Side-chain changes in a nanobody against an archaeal 4Fe-4S dicluster domain protein

The starting design was a 122-residue nanobody set against a 4Fe-4S dicluster domain protein from Archaea, touching it with all three CDR loops and part of the framework. Nothing here was made or tested in a laboratory; all structures and binding effects are computed predictions.

Target sequence: MVTGVDDVGLENCIYCGACFRYCSLNAYKELDGMELKALVAAVARIARRGFRPEKDMQVKELLDRCTLQGDCDRVCPAMVRPFLRNKAAKKKIEEAGVCD

Starting nanobody: QVQLAESGGGLVQAGGSLRLSCAASGRAESLYHIGWFRQAPGKERDFVAGIISYPDETYYADSVKGRFTITRDNYKNTLYLQMDSLKPEDTAVYYCKGGYYDSTIRSMYYVWGQGTLVTVSS

Predicted structure:
């Protein structure tokens, strides 16, 4: 009997921004709803398609605030694992060799 | 652990209404959030509606806003999806999904129900 399936479906994200809005470190408290929605979209794109230094540096600065605590998964209504999204985006940035 | 069982699916004409139920059993009091997904033939499972507990907020996919209403009865540990103004494109197997947090490993666990079929005829 199947009791559950862990489905990592980033395409199911509704771009609500809750994952950043309710960060337990309050790292994004100054961002409004539109800014949070844009951040979610940009981080998701980096996670899937890679980092573009000429376009994504501001996103990197915001994402650098994330310490991968995992609390974002607790507030994601679509349960798409924002923790894994952020981790993948950080990996893409690291692979691009971006310096300060 | 937690078990989820959906019910209430069936055949309904376009413009009609249907109410789905998702009964949670086991350690259901530990659920952080619970929600509805659907999978149309040949497609991926899509988010429909969800409730998170901290803060206590509801969320909807754009395709169902204004037509579907998610509610939870915490006394009965049951999640409801009231579906109004149904369209043929709402035809899908509807799944309940729950998430609970294990503080020991600092990770979410997810559980799915078995699904209930909703068919909307034109």
């Amino acid at each position: 009997m199947v009791t559950g399936v862990d489905d990592v479906g980033l395409e199911n994200c509704i771009y609500c921004g809750a994952c950043f809005r309710y960060c337990s470190l309050n790292a994004y408290k100054e961002l409004d709803g539109m800014e949070l929605k844009a951040l979610v979209a940009a981080v998701a794109r980096i996670a899937r398609r890679g980092f573009r230094p000429e376009k994504d540096m501001q996103v990197k600065e915001l994402l650098d605030r994330c310490t991968l605590q995992g609390d974002c998964d607790r507030v994601c209504p679509a349960m798409v694992r924002p923790f894994l999204r952020n981790k993948a985006a950080k990996k893409k940035i690291e692979e691009a060799g971006v310096c300060d | 652990q937690v078990q989820l069982a959906e019910s209430g699916g069936g055949l309904v004409q376009a413009g009609g209404s249907l109410r789905l139920s998702c009964a949670a059993s086991g350690r259901a009091e530990s659920l952080y959030h619970i929600g509805w997904f659907r999978q149309a033939p040949g497609k991926e499972r899509d988010f429909v509606a969800g409730i998170i507990s901290y803060p206590d907020e509801t969320y909807y996919a754009d395709s169902v806003k204004g037509r579907f209403t998610i509610t939870r009865d915490n006394y009965k540990n049951t999640l409801y999806l009231q579906m109004d103004s149904l369209k043929p494109e709402d035809t899908a197997v509807y799944y309940c999904k729950g998430g609970y947090y294990d503080s020991t490993i600092r990770s979410m666990y997810y559980v799915w129900g078995q699904g209930t079929l909703v068919t909307v005829s034109s």

Numbering runs sequentially along each chain and follows no antibody scheme. The binder's CDR1 and CDR3 lay against target Arg74 and Met79, with CDR3 also reaching Asp73 and Arg81. CDR2 covered target Ile14, Cys16, Tyr22, Val75 and Pro77, while the framework met target Asn12, Ile14, Pro77 and Ala78. A script chose the substitutions, building each variant on the current lead, the best design up to that point.

1. Think of tyrosine 101 to tryptophan as a neutral substitution for predicted binding. In CDR3, the tyrosine had rested against target Arg74, and the larger ring did likewise while also reaching Gly70. Either aromatic face can suit an arginine, and the starting design remained the lead.

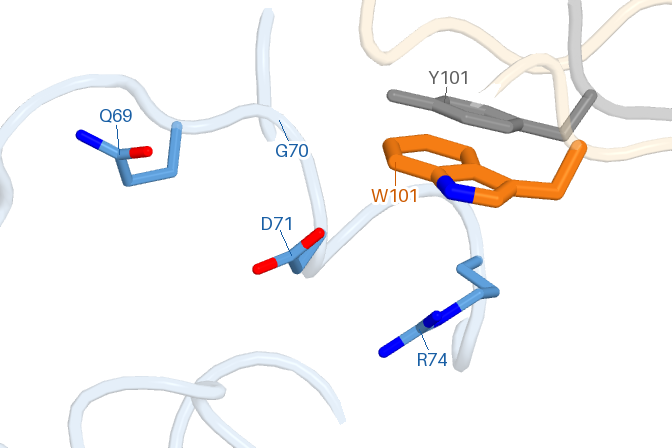
Tyrosine 101 to tryptophan near target Gly70 and Arg74, with the old side chain gray, the new one orange and target residues blue. Here and below, any dashes link polar atoms that lie close in one sampled model; a bond that most other predictions lack is treated as absent in the text.

2. For isoleucine 34 to tryptophan, proline 55 to valine and lysine 97 to tryptophan together, the predicted effect on binding was unfavorable. Binder Ile34 had grazed target Met79, Lys97 had leaned on it, and Pro55 had met target Tyr22. The variant could not be placed reliably and was dropped. Two tryptophans may have crowded the Met79 site, though no single cause was isolated.

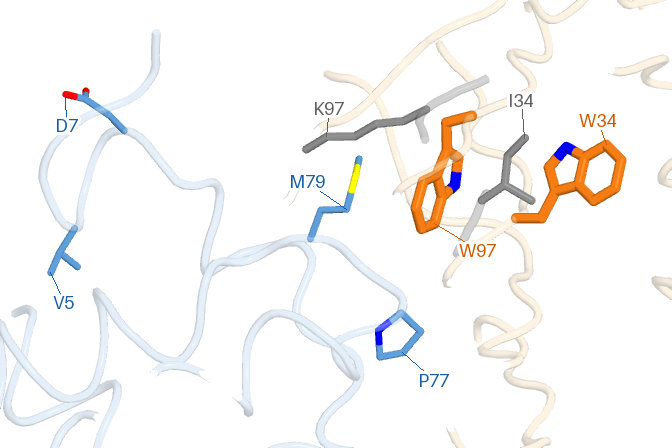
Lysine 97 and isoleucine 34, each to tryptophan, near target Pro77 and Met79.

3. Given glycine 35 to phenylalanine and tyrosine 59 to isoleucine, the model expected greatly diminished binding. The CDR1 glycine had just brushed target Met79, while the CDR2 tyrosine had covered target Ile14, Cys16 and Pro77. No dependable pose emerged, so added bulk at one site and a lost ring at the other were both suspects. Neither was kept.

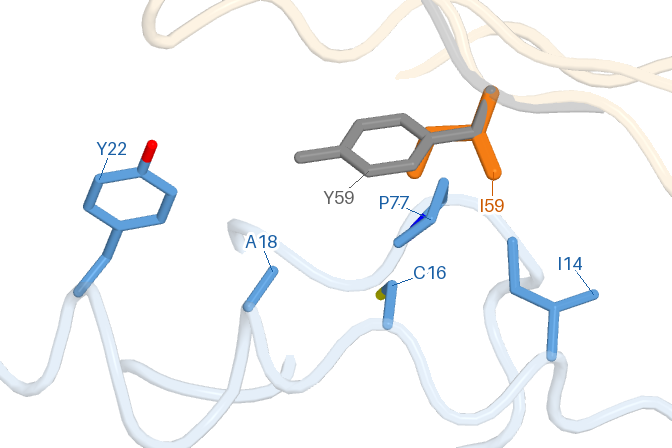
Tyrosine 59 to isoleucine, overlaid on the earlier design's pose, near target Ile14, Cys16 and Pro77.

4. Next to the current lead, the tyrosine 110 to arginine variant was predicted to bind far worse. The CDR3 ring had lain against target Met79 and Arg81, and its replacement left the pose uncertain. A positive charge beside target Arg81 was a plausible cause, and the tyrosine stayed.

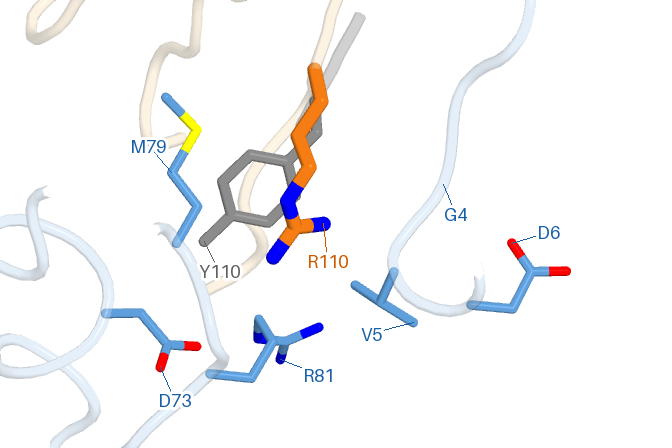
Tyrosine 110 to arginine near target Met79 and Arg81.

5. Think of glycine 50 to arginine with tyrosine 110 to phenylalanine as a large downgrade to predicted binding. The CDR2 glycine had lightly touched target Pro77, and the variant, which was discarded, had no trustworthy pose. Phenylalanine preserved the ring that had met target Met79 and Arg81, so the bulky arginine seemed the likelier culprit, although the pair was never separated.

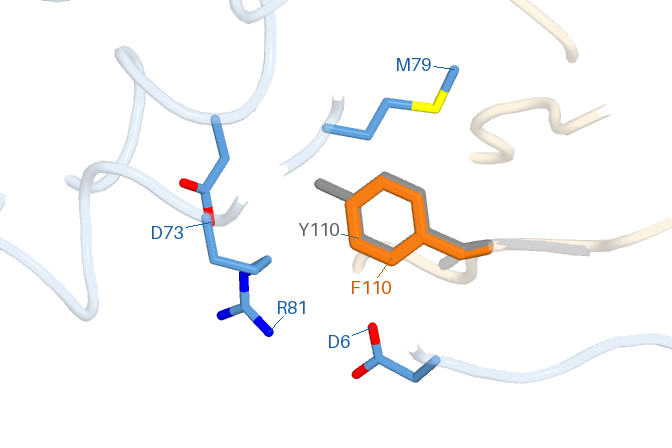
Tyrosine 110 to phenylalanine, overlaid on the earlier design's pose, near target Met79 and Arg81.

6. For lysine 97 to isoleucine, the predicted effect on binding was about nil. Both CDR3 side chains lay against target Met79, suggesting that lysine's hydrocarbon stem mattered more than its charge. Binder Phe37 also reached that methionine, and Tyr54 gained a backbone hydrogen bond with target Arg74, but the lead was unchanged.

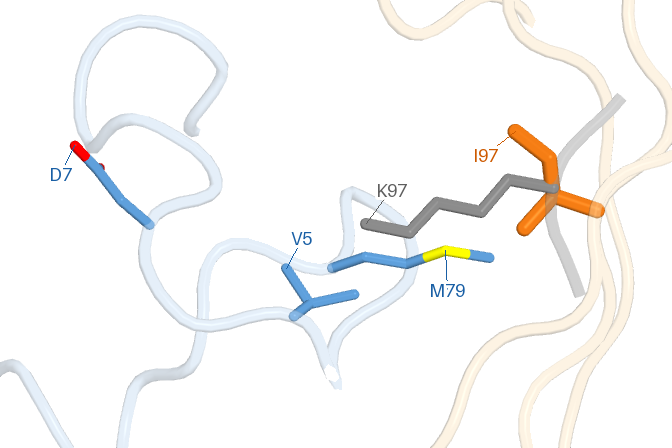
Lysine 97 to isoleucine near target Val5, Asp7 and Met79.

7. Given isoleucine 34 to methionine, serine 107 to glutamate and tyrosine 110 to asparagine, the model expected essentially unaltered binding. Position 34 still grazed target Met79, while position 107 lost its faint touch on target Arg81. Binder Asn110 traded ring packing for a hydrogen bond to the target's Met79 backbone, and Lys97 bonded to the backbone there and at Ala78. Binder Phe37 met target Asn12, and a like-charge approach between binder Glu44 and target Glu11 vanished. These gains may have offset the missing ring; the lead stood.

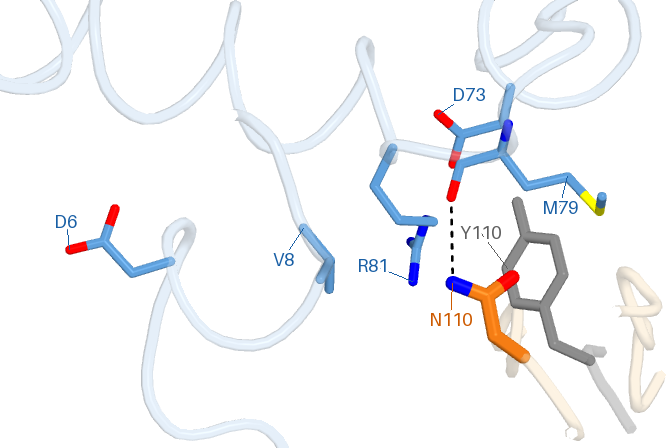
Tyrosine 110 to asparagine near target Met79 and Arg81.

8. Next to the current lead, the variant with glutamate 29 to serine and tyrosine 54 to arginine was predicted to bind better. Position 29 in CDR1 had no lasting target contact either way. In CDR2, a glancing touch on target Val75 gave way to an arginine near target Arg74, normally a repulsive pairing. The contacts did not explain the gain, but both substitutions entered the new lead.

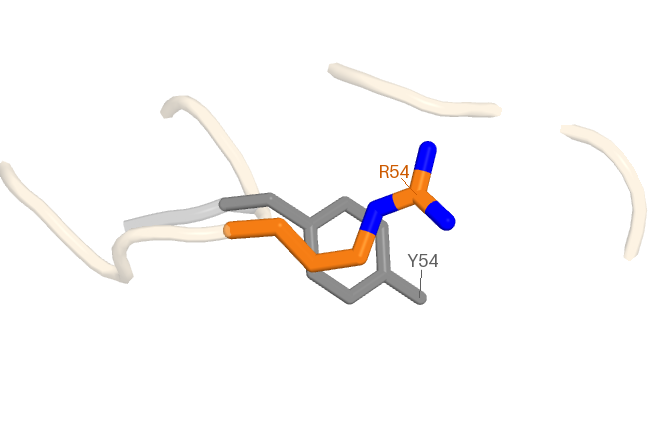
Tyrosine 54 to arginine, with no target residue near enough to draw.

9. Think of glycine 35 to leucine as a large downgrade to predicted binding. The glycine had skimmed target Met79, and with leucine no reliable pose was found. Read alongside variant 3, this lone substitution suggested there was little room for a bulky side chain here. Glycine was retained.

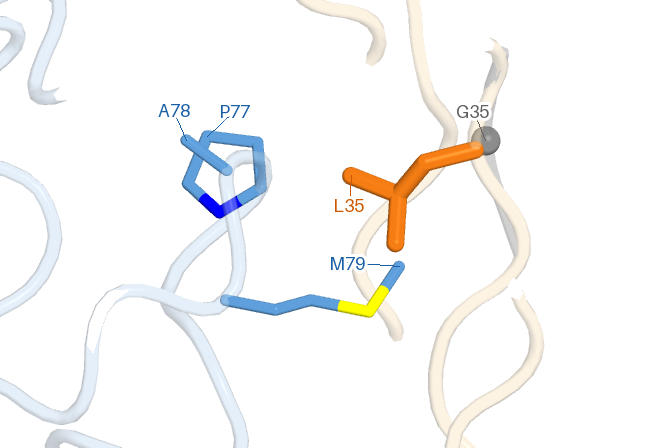
Glycine 35 to leucine, overlaid on the earlier design's pose, near target Pro77, Ala78 and Met79.

10. For isoleucine 105 to leucine, the predicted effect on binding was negligible. Neither of these similar side chains held a contact with the target from this part of CDR3, and the lead stayed as it was.

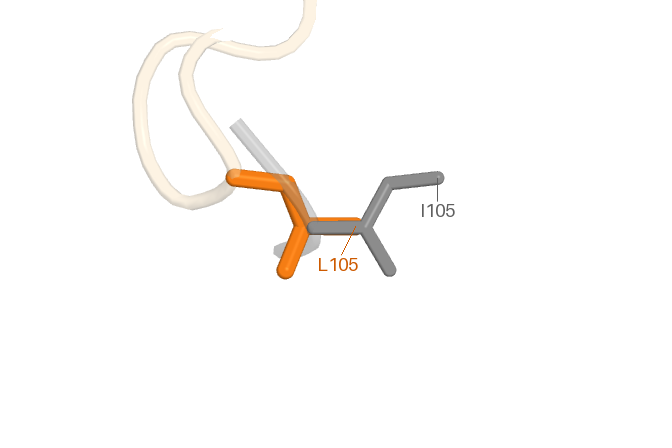
Isoleucine 105 to leucine, with no target residue within drawing range.

11. Given isoleucine 52 to methionine and lysine 97 to isoleucine, the model expected diminished binding. Position 52 in CDR2 kept target Val75 but exchanged Pro77 for Tyr22, against which binder Glu57 stopped packing. Binder Ile97 still met target Met79, and new contacts from binder Phe47 to target Asn12 and binder Arg106 to target Gln69 did not compensate. Since Ile97 alone had been neutral on the earlier lead, the methionine was the likelier cause. Both were dropped.

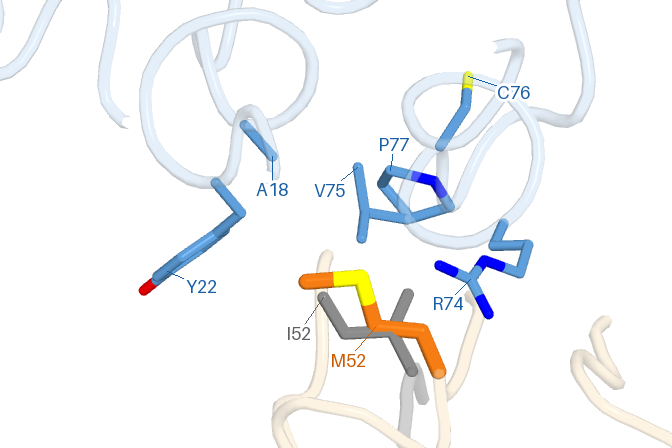
Isoleucine 52 to methionine near target Tyr22, Val75 and Pro77.

12. Next to the current lead, the variant with tyrosine 32 to aspartate, isoleucine 34 to methionine and serine 103 to aspartate was predicted to bind better. The CDR1 tyrosine had simply rested on target Arg74, whereas aspartate formed a salt bridge with it, and binder Arg54's like-charge approach disappeared in this model. Position 34 still only brushed target Met79, and position 103 stayed clear of the target. The charge pairing was the most plausible explanation, though it was not isolated. All three were carried forward.

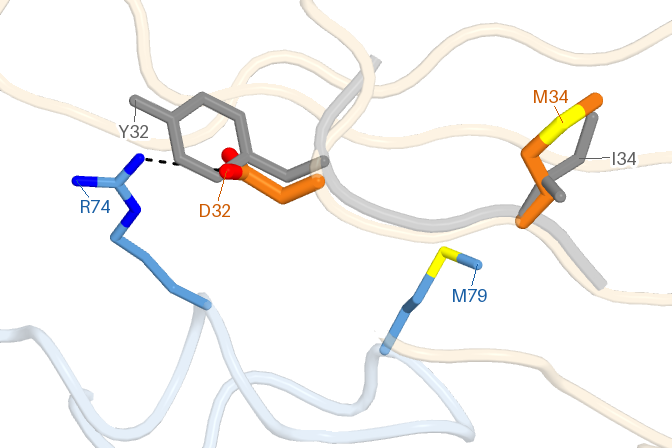
Tyrosine 32 to aspartate and isoleucine 34 to methionine near target Arg74 and Met79.

13. Think of aspartate 56 to serine as an upgrade to predicted binding. Neither residue made a persistent target contact, so the interface offered no explanation. Removing a charge may have influenced the CDR2 loop indirectly. Serine joined the lead.

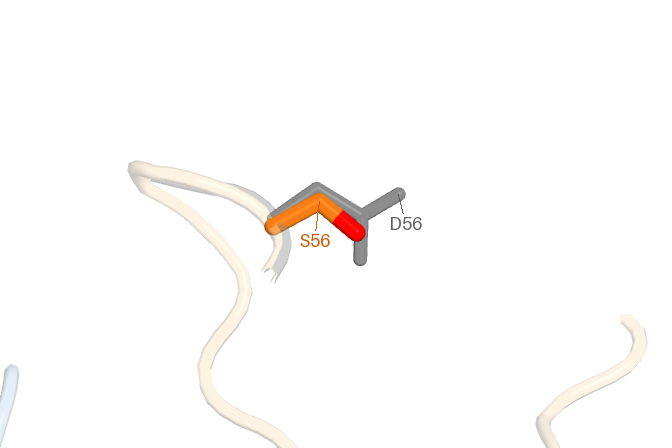
Aspartate 56 to serine, with no target residue close enough to show.

14. For histidine 33 to isoleucine, glycine 50 to methionine and methionine 108 to histidine, the predicted effect on binding was strongly unfavorable. Binder His33 had hydrogen-bonded to the target backbone at Arg74 and Cys76 and leaned on Arg74 and Met79. Binder Gly50 had grazed target Pro77, and Met108 had covered target Asp73 and Arg74. With three sites altered and no dependable pose, the cause stayed unresolved, and none was kept.

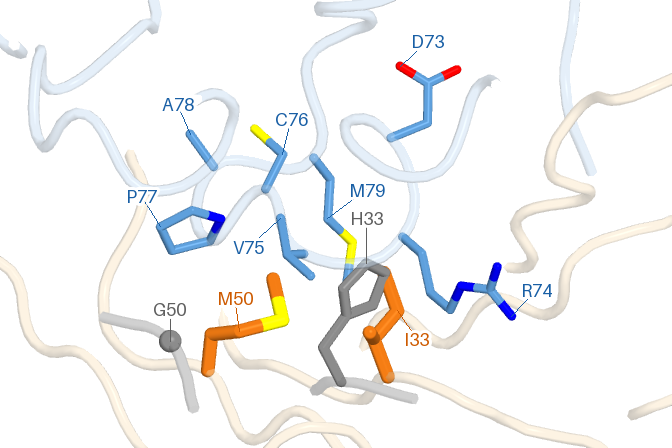
Histidine 33 to isoleucine and glycine 50 to methionine near target Arg74, Cys76, Pro77 and Met79.

15. Given histidine 33 to alanine, the model expected improved binding. Alanine gave up the histidine's hydrogen bonds and its contact with target Arg74, keeping only Met79, while binder Lys97 gained a hydrogen bond to that methionine's backbone. The smaller residue may have let the surfaces settle together, and burying a polar ring can cost more than its hydrogen bonds repay. This variant became the lead.

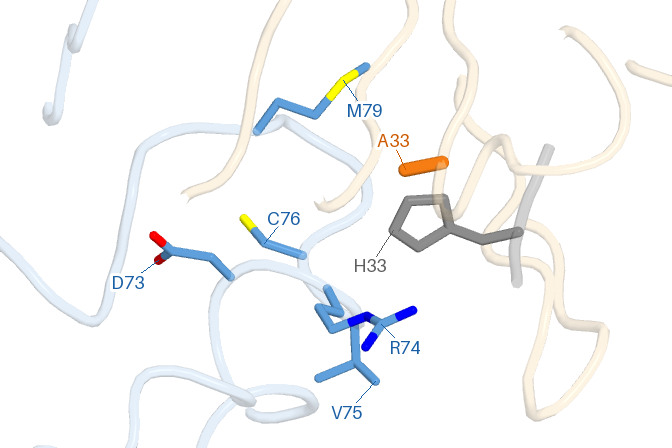
Histidine 33 to alanine near target Arg74, Cys76 and Met79.

16. Next to the current lead, the tyrosine 109 to glutamine variant was predicted to bind about equally well. The CDR3 tyrosine had only skimmed target Gly4, so losing that touch apparently cost little. The substitution was not adopted.

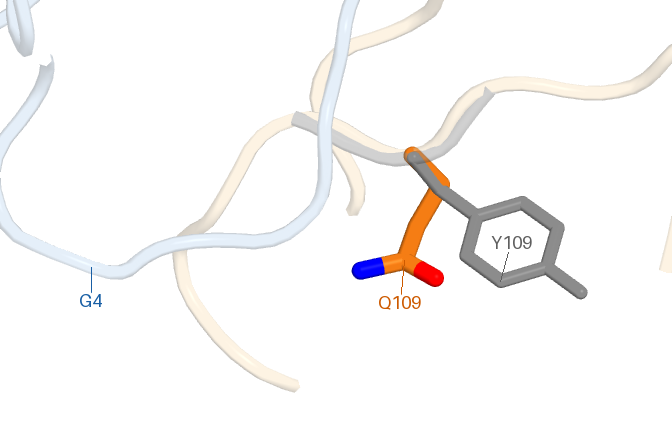
Tyrosine 109 to glutamine near target Gly4.

17. Think of glycine 50 to threonine as a downgrade to predicted binding. Threonine turned a faint touch on target Pro77 into packing and a hydrogen bond to its backbone, and binder Ser107 bonded to target Arg81. However, binder Phe47 lost its hold on target Asn12, and binder Ile52 left Pro77. Even a modest side chain seemed to displace its neighbors, consistent with variants 5 and 14, so glycine stayed.

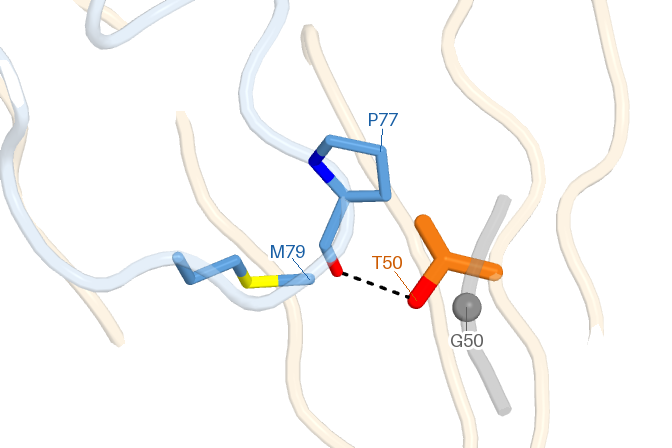
Glycine 50 to threonine near target Pro77 and Met79.

18. For arginine 54 to glycine, glutamate 57 to alanine and glycine 98 to tyrosine, the predicted effect on binding was unfavorable. Glycine removed the like-charge approach to target Arg74, which had reappeared in the lead, but alanine lost glutamate's hydrogen bond and packing with target Tyr22. Position 98 still only brushed target Met79, and binder Phe47 stopped packing against target Asn12. Losing the Tyr22 contact was a reasonable but unproven cause, and the set was dropped.

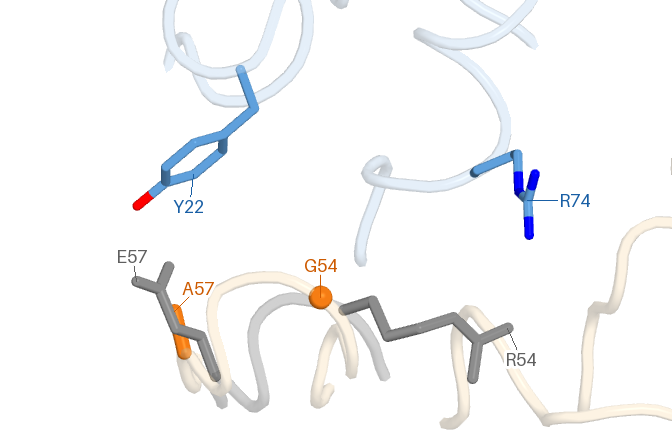
Glutamate 57 to alanine and arginine 54 to glycine near target Tyr22 and Arg74.

19. Given proline 55 to tyrosine, serine 107 to glycine and tyrosine 110 to tryptophan, the model expected greatly diminished binding. Binder Tyr55 added target Val75 to the Tyr22 contact, Trp110 added target Val5 and Asp6 to Met79 and Arg81, and position 107 still grazed Arg81. These broader contacts did not explain the loss, though replacing proline may have loosened CDR2. None was kept.

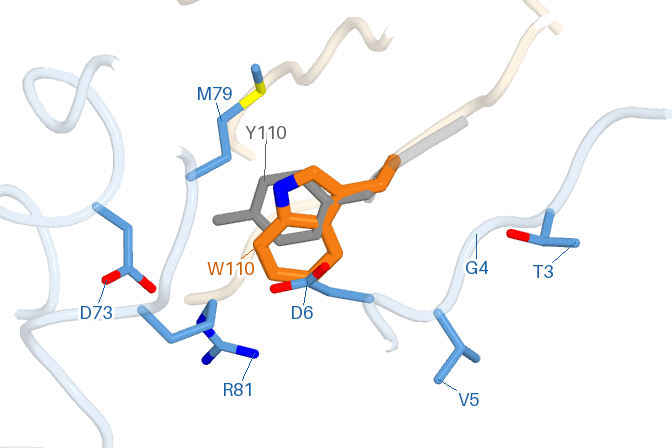
Tyrosine 110 to tryptophan near target Val5, Asp6, Met79 and Arg81.

The best design overall was variant 15, carrying Ser29, Asp32, Ala33, Met34, Arg54, Ser56 and Asp103. It was predicted to bind far better than the start, with a confidently modelled interface.

Final nanobody: QVQLAESGGGLVQAGGSLRLSCAASGRASSLDAMGWFRQAPGKERDFVAGIISRPSETYYADSVKGRFTITRDNYKNTLYLQMDSLKPEDTAVYYCKGGYYDDTIRSMYYVWGQGTLVTVSS

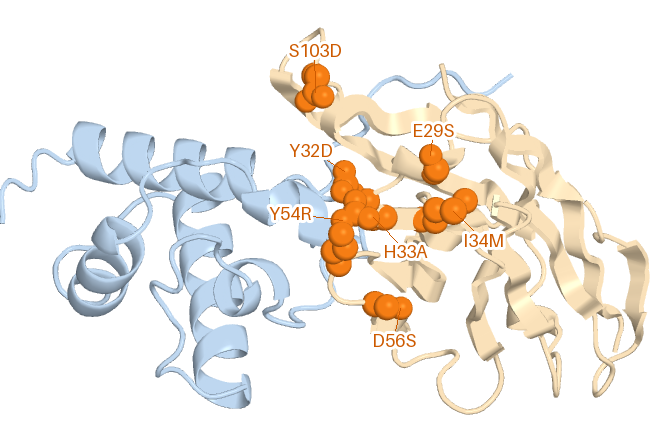
The final complex, with the target pale blue, the binder pale orange and side chains that differ from the start as orange spheres.

The predictions favored a binder that enclosed the target's stretch from Asp73 to Arg81. Target Arg74 was met by an acidic residue at binder position 32, with Tyr101 or tryptophan and Met108 alongside. Target Met79 suited a small alanine at binder position 33, a hydrocarbon stem at 97 and tyrosine at 110, where asparagine was tolerated in one combination. Binder Phe37, Phe47, Ile52 and Tyr59 supplied nonpolar cover across target Ile14, Pro77 and Ala78, while Arg45 and Phe47 made backbone hydrogen bonds with target Asn12. Binder Pro55 and the hydrogen-bonding Glu57 held target Tyr22. The predictions also favored serine over aspartate at binder position 56, for reasons the contacts did not show. They argued against bulk at binder glycines 35 and 50, against arginine at 110, and against assuming that extra contacts would improve predicted binding.